Client: The target is a DUF721 domain-containing protein from the Bacteroidota/Chlorobiota group: MPADGPRPLGEVLKEVIDELGVQEEVDEARVVETWASLAGEKINSVTESAWMKGSTLYVKITSAAWRQELHMNRRKWRDRLNGALEAELVDEIVFR

The starting nanobody is: EVQLVESGGGLVQAGGSLRLSCVASGIEIDLTVLAWYRQPPGNERDWVATIGRYIIDYADSVKGRFTVSRDNAKNTLYLQMNSLEPEDTATYYCWDVFLGIWGQGTLVTVSS

Consultant: All structures and binding effects here are computed rather than measured, and may be mistaken.

Client: Numbering each chain sequentially, binder Asp57 in CDR2 forms a salt bridge with target Lys42. Could tyrosine in its place boost binding?

Consultant: No, binding is predicted to stay level, so the starting design stands. Tyrosine rests on target Trp66, which binder Thr50 stops touching. The new packing may offset the lost bridge.

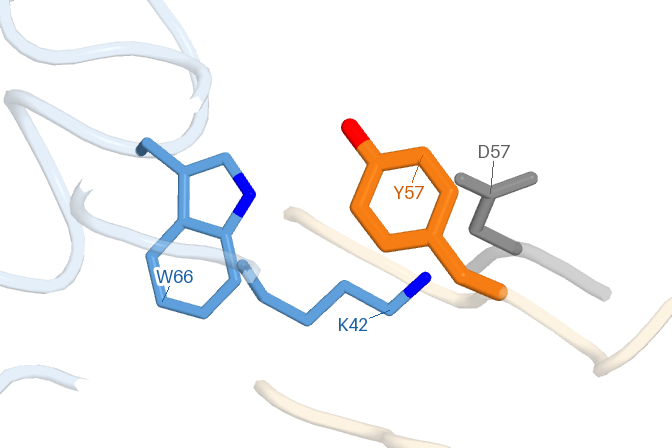
Tyrosine in place of Asp57 by target Lys42 and Trp66, with old side chain gray, new orange and target residues blue. Throughout, dashed lines are the polar contacts of just the one model drawn; the text goes by what most predictions agree on, which may be fewer bonds.

Client: In CDR3, Phe98 lies against target Glu69, Leu70, Asn73 and Trp77, its backbone bonded to Arg80, which binder Leu99 only grazes. Would you expect histidine in place of Phe98 and asparagine in place of Leu99 to destabilise the complex?

Consultant: No, it is predicted to be stabilised, and both carry forward. His98 adds hydrogen bonds to target Asn73, Trp77 and the Glu69 backbone, while Asn99 bonds to Lys76. Either replacement could be responsible.

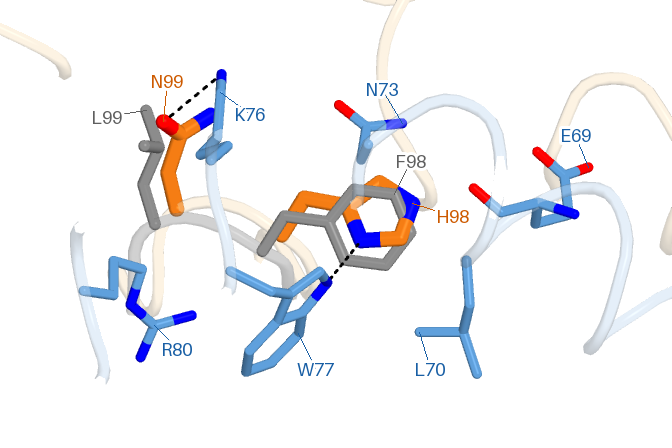
Histidine at 98 and asparagine at 99, with target Glu69, Asn73, Lys76 and Trp77.

Client: In CDR2, Gly52 brushes target Glu69, while Tyr54 contacts Ala65, Gln68, Glu69 and Met72. Do lysine in place of Gly52 and histidine in place of Tyr54 make a better or a worse binder?

Consultant: A far worse one than the best design so far, by prediction, with no reliable binding arrangement. Lysine may not fit where glycine sat, but the two effects cannot be separated.

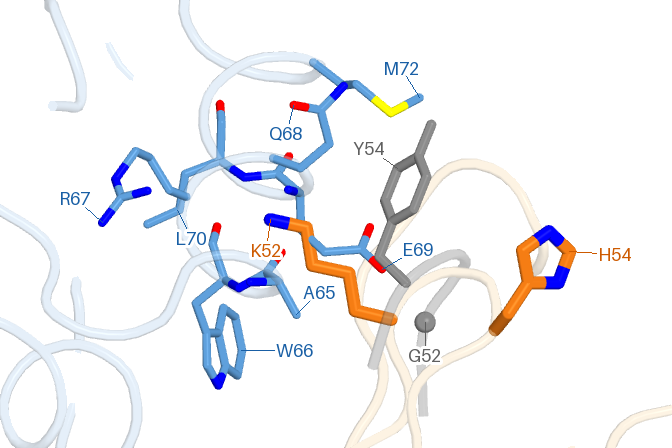
Lysine at 52 and histidine at 54, laid onto the earlier pose by target Gln68, Glu69 and Met72.

Client: Val97 in CDR3 now touches target Trp66, and its backbone bonds to Arg80. Is alanine in its place expected to increase affinity?

Consultant: No; a large decrease is expected, and the model cannot place the binder confidently. Valine's two methyl groups probably supply hydrophobic packing that alanine cannot.

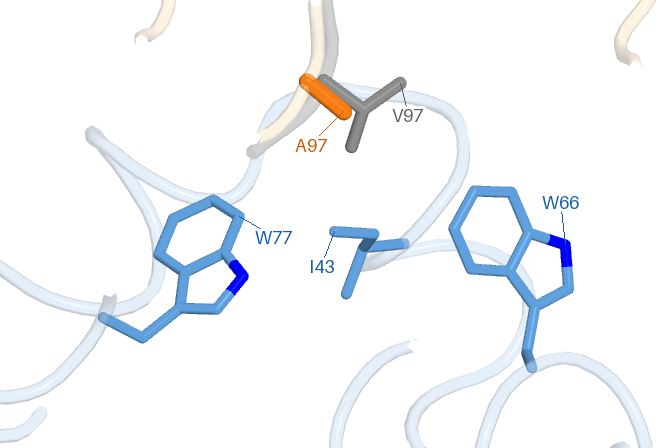
Alanine in place of Val97, laid onto the earlier pose near target Ile43, Trp66 and Trp77.

Client: Binder Arg53 leans on target Met72, and Ile55 on Ala65, Trp66 and Glu69; both backbones bond to Glu69. Could phenylalanine in place of each boost binding?

Consultant: No, the pair is predicted to reduce binding sharply, and no dependable pose emerges. Two rigid rings may crowd this stretch of CDR2.

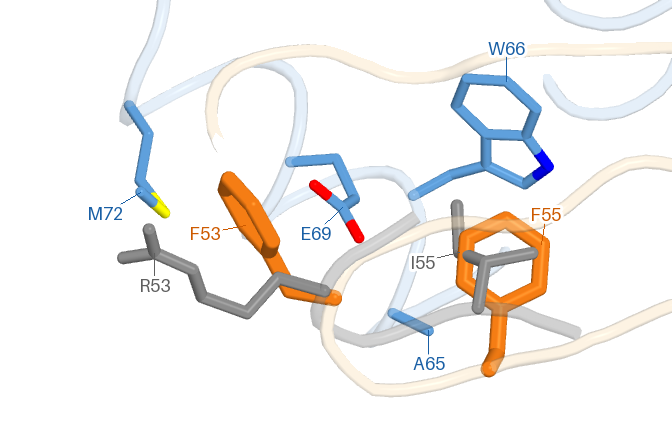
Phenylalanines at 53 and 55, laid onto the earlier pose by target Ala65, Trp66, Glu69 and Met72.

Client: Would you expect threonine in place of that same Ile55, with serine in place of Asn99, the partner of target Lys76, to destabilise the complex?

Consultant: Yes, it is expected to be severely destabilised, with the binder's position left uncertain. Threonine offers less hydrophobic surface and serine less reach, and either might matter.

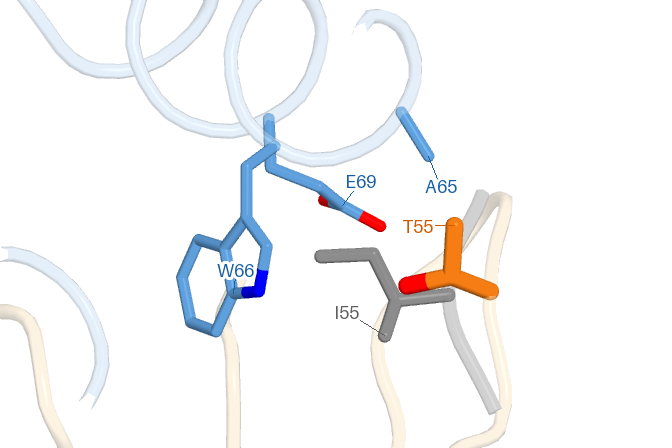
Threonine in place of Ile55, laid onto the earlier pose near target Ala65, Trp66 and Glu69.

Client: Asp57 still pairs with target Lys42, and Val97 touches Trp66. Do glutamate in place of Asp57 and isoleucine in place of Val97 make a better or a worse binder?

Consultant: Neither; it is predicted to stay comparable, so neither is kept. Glu57 retains the salt bridge and bonds to target Trp66, while Ile97 also reaches Ile43. Both preserve the original chemistry, and the extra contacts bring no evident gain.

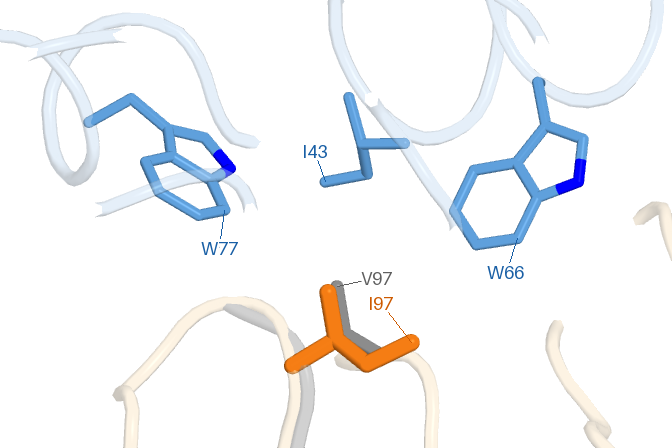
Isoleucine in place of Val97, with target Ile43, Trp66 and Trp77.

Client: Binder His98 hydrogen-bonds to target Glu69, Asn73 and Trp77 and touches Leu70. Is leucine in its place expected to increase affinity?

Consultant: Yes, an increase is expected, making this the best design so far. Leu98 nestles against target Asn73, Lys76 and Trp77 and keeps the backbone bond to Arg80. Elsewhere, binder Asp57 gains a bond to Trp66, and Val97 shifts to Trp77. Nonpolar fit apparently matters more here than histidine's hydrogen bonds.

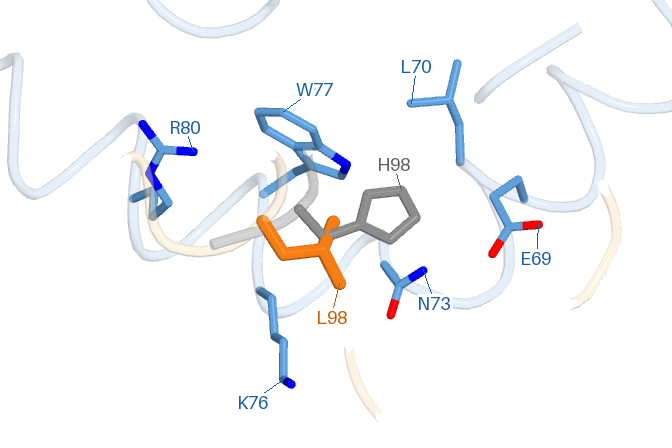
Leucine in place of His98, with target Asn73, Lys76, Trp77 and Arg80.

Client: Val33 in CDR1 touches target Glu69, and binder Asp57 holds Lys42 and Trp66. Could glycine in place of Val33 and glutamine in place of Asp57 boost binding?

Consultant: No, computed binding falls greatly, leaving no trustworthy pose. Losing the charge at 57 was tolerated with tyrosine, so I suspect the loss of valine's side chain, though this step cannot isolate it.

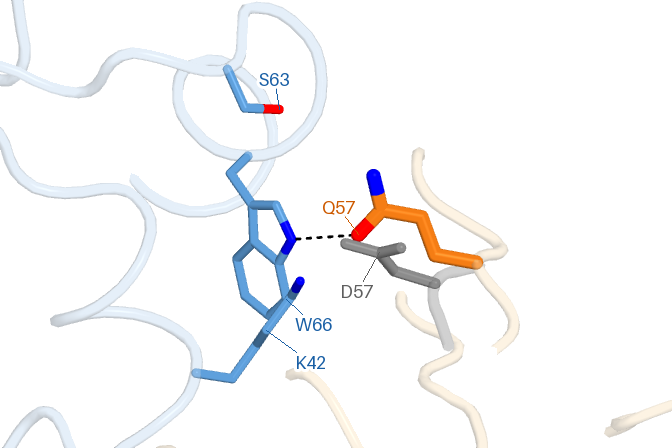
Glutamine in place of Asp57, with target Lys42, Ser63 and Trp66.

Client: Would you expect proline in place of that Asp57, with histidine in place of Val97, which rests on target Trp77, to destabilise the complex?

Consultant: Yes, the modelled complex is badly destabilised. The binder docks differently, with Pro57 on target Ala36 and Ser37 and His97 on target Val32. Proline may distort the backbone, or histidine may not suit valine's nonpolar spot.

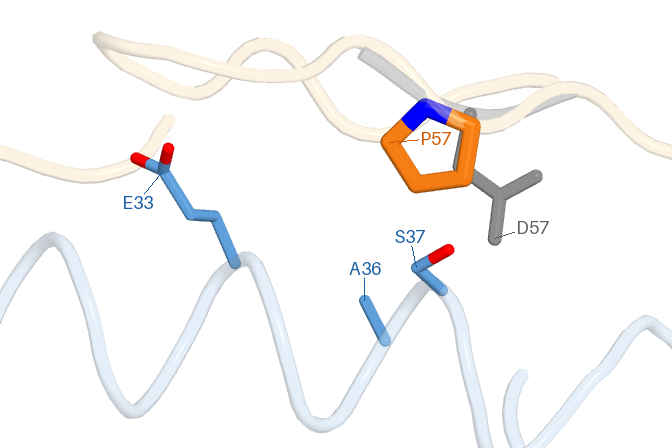
Proline in place of Asp57 near target Glu33, Ala36 and Ser37, with the old binder laid onto the new pose.

Client: Gly100 in CDR3 hardly meets target Arg80. Does serine in its place make a better or a worse binder?

Consultant: A worse one, as modelled, although serine hydrogen-bonds to Arg80. The contacts don't explain it; perhaps the loop needs glycine's flexibility.

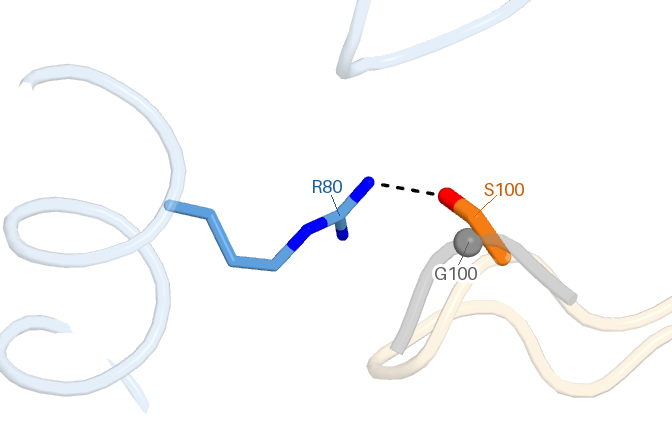
Serine in place of Gly100, with target Arg80.

Client: In CDR3, Trp95 covers target Gly40, and Val97 sits on Trp77. Are phenylalanine in place of Trp95 and asparagine in place of Val97 expected to increase affinity?

Consultant: No; a decrease is expected. Phe95 makes no lasting contact, and Asn97 keeps only the backbone bond to target Arg80. Both lose packing, so either could contribute.

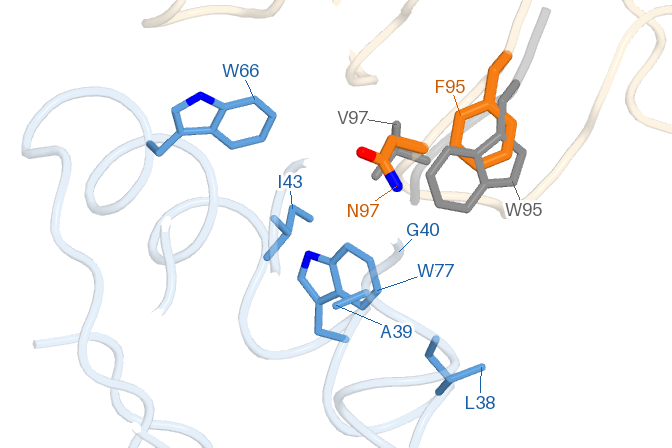
Phenylalanine at 95 and asparagine at 97, with target Gly40, Trp66 and Trp77.

Client: Binder Ile55 contacts target Ala65, Trp66 and Glu69, and Gly100 skims Arg80. Could valine in place of Ile55 and arginine in place of Gly100 boost binding?

Consultant: No, they are predicted to reduce binding. Val55 keeps the same partners, while Arg100 bonds to the target's Leu38 backbone and lies against Arg80. Adjacent positive charges or the loss of glycine may be costly, though valine's smaller size could also count.

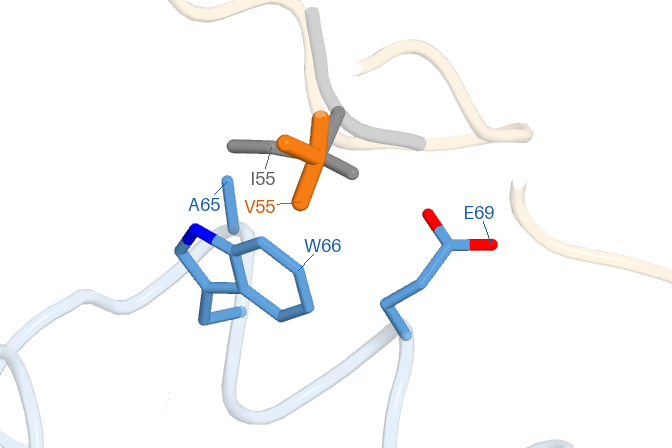
Valine in place of Ile55, with target Ala65, Trp66 and Glu69.

Client: Thr50 in CDR2 touches target Trp66 in the best design so far. Would you expect tyrosine in its place to destabilise the complex?

Consultant: No, it is expected to be stabilised, and Tyr50 carries forward. It spans target Lys42 and Trp66, while binder Val33 regains contact with Trp66 and Arg53 with Met72. The ring probably fills space that threonine left open.

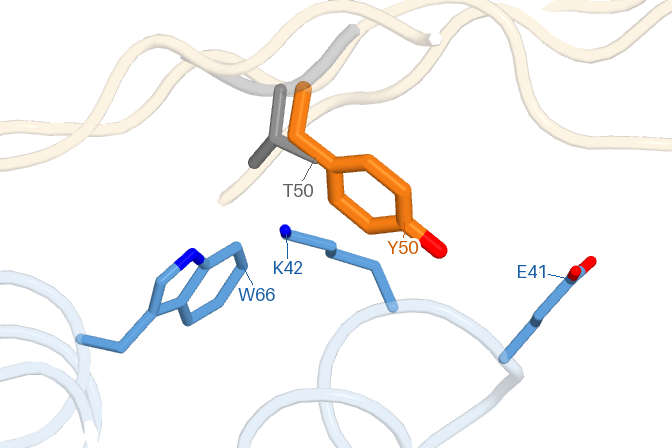
Tyrosine in place of Thr50, with target Glu41, Lys42 and Trp66.

Client: Binder Leu98 sits against target Asn73, Lys76 and Trp77. Does tyrosine in its place make a better or a worse binder?

Consultant: A much worse one, according to the prediction. Tyrosine keeps those partners and even bonds to the target's Glu69 backbone, so contacts alone give no explanation. It may be too long for a site that accepted phenylalanine, histidine and leucine.

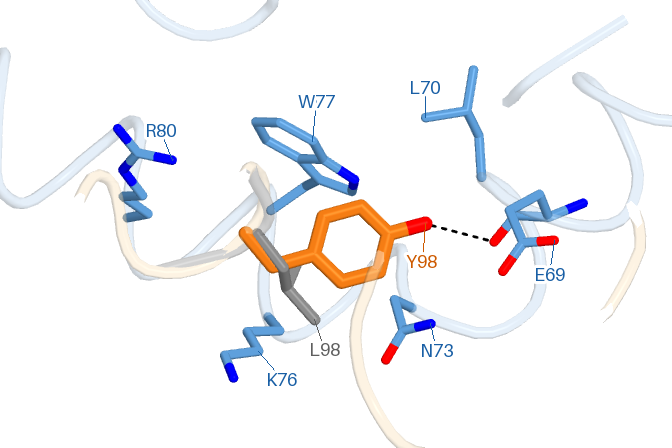
Tyrosine in place of Leu98, with target Glu69, Asn73, Lys76 and Trp77.

Client: Binder Arg53 leans on target Met72, its backbone bonded to Glu69. Is glycine in its place expected to increase affinity?

Consultant: No; a decrease is expected. The backbone bond survives, but the Met72 contact goes, as does binder Val33's contact with Trp66. Arginine's long side chain probably provides useful packing.

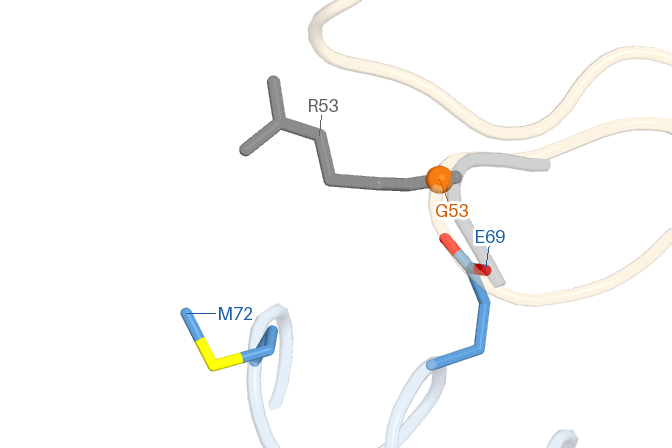
Glycine in place of Arg53, with target Glu69 and Met72.

Client: Binder Val33 touches target Trp66 and Glu69, and Tyr54 meets Gln68, Glu69 and Met72. Could isoleucine in place of Val33 and leucine in place of Tyr54 boost binding?

Consultant: Yes, they are predicted to boost binding, and both are kept. Their partners are unchanged, so a snugger fit is plausible, but neither can be credited alone.

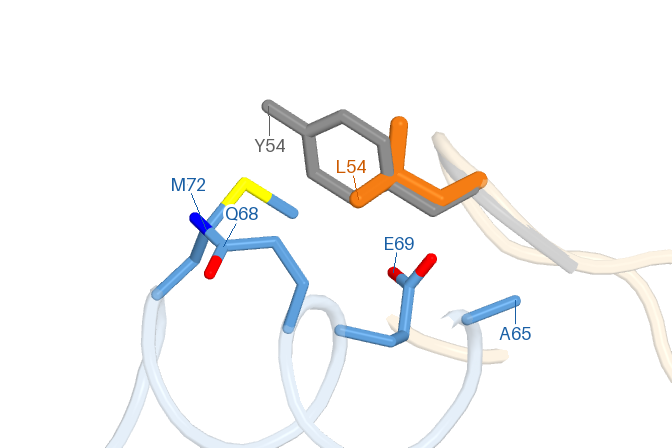
Leucine in place of Tyr54, with target Gln68, Glu69 and Met72.

Client: Which design is best overall?

Consultant: That last one, with Ile33, Tyr50, Leu54, Leu98 and Asn99. It is predicted to bind far better than the start, through a confidently modelled interface: EVQLVESGGGLVQAGGSLRLSCVASGIEIDLTILAWYRQPPGNERDWVAYIGRLIIDYADSVKGRFTVSRDNAKNTLYLQMNSLEPEDTATYYCWDVLNGIWGQGTLVTVSS

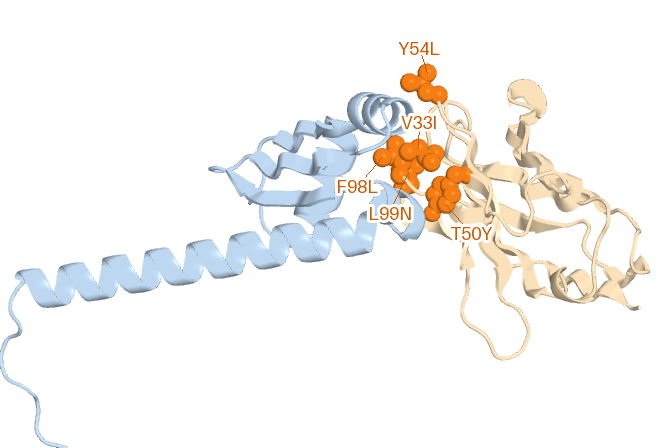
The final complex, target pale blue and binder pale orange, with side chains that differ from the start as orange spheres.

Client: What does this target want from a binder?

Consultant: The predictions favor close, largely nonpolar packing on its helices. Around target Trp66 and Glu69, that means branched hydrophobic residues at binder 33 and 55, with tyrosine at 50 reaching Lys42. Leu54 and the long side chain of Arg53 cover target Met72, and the backbone from 53 to 55 bonds to Glu69.

At target Trp77, they favor valine at 97, where isoleucine also seems tolerated, and leucine at 98, with both backbones bonded to Arg80. Binder Trp95 covers Gly40, Asn99 bonds to Lys76, and Asp57 pairs with Lys42, though that salt bridge appears replaceable.

They argue against a smaller or polar residue at 97, tyrosine at 98, glycine at 53 and giving up Gly100. Changes at 52 and 55 also look risky, though they appear only in pairs. An extra hydrogen bond is no guarantee of better predicted binding.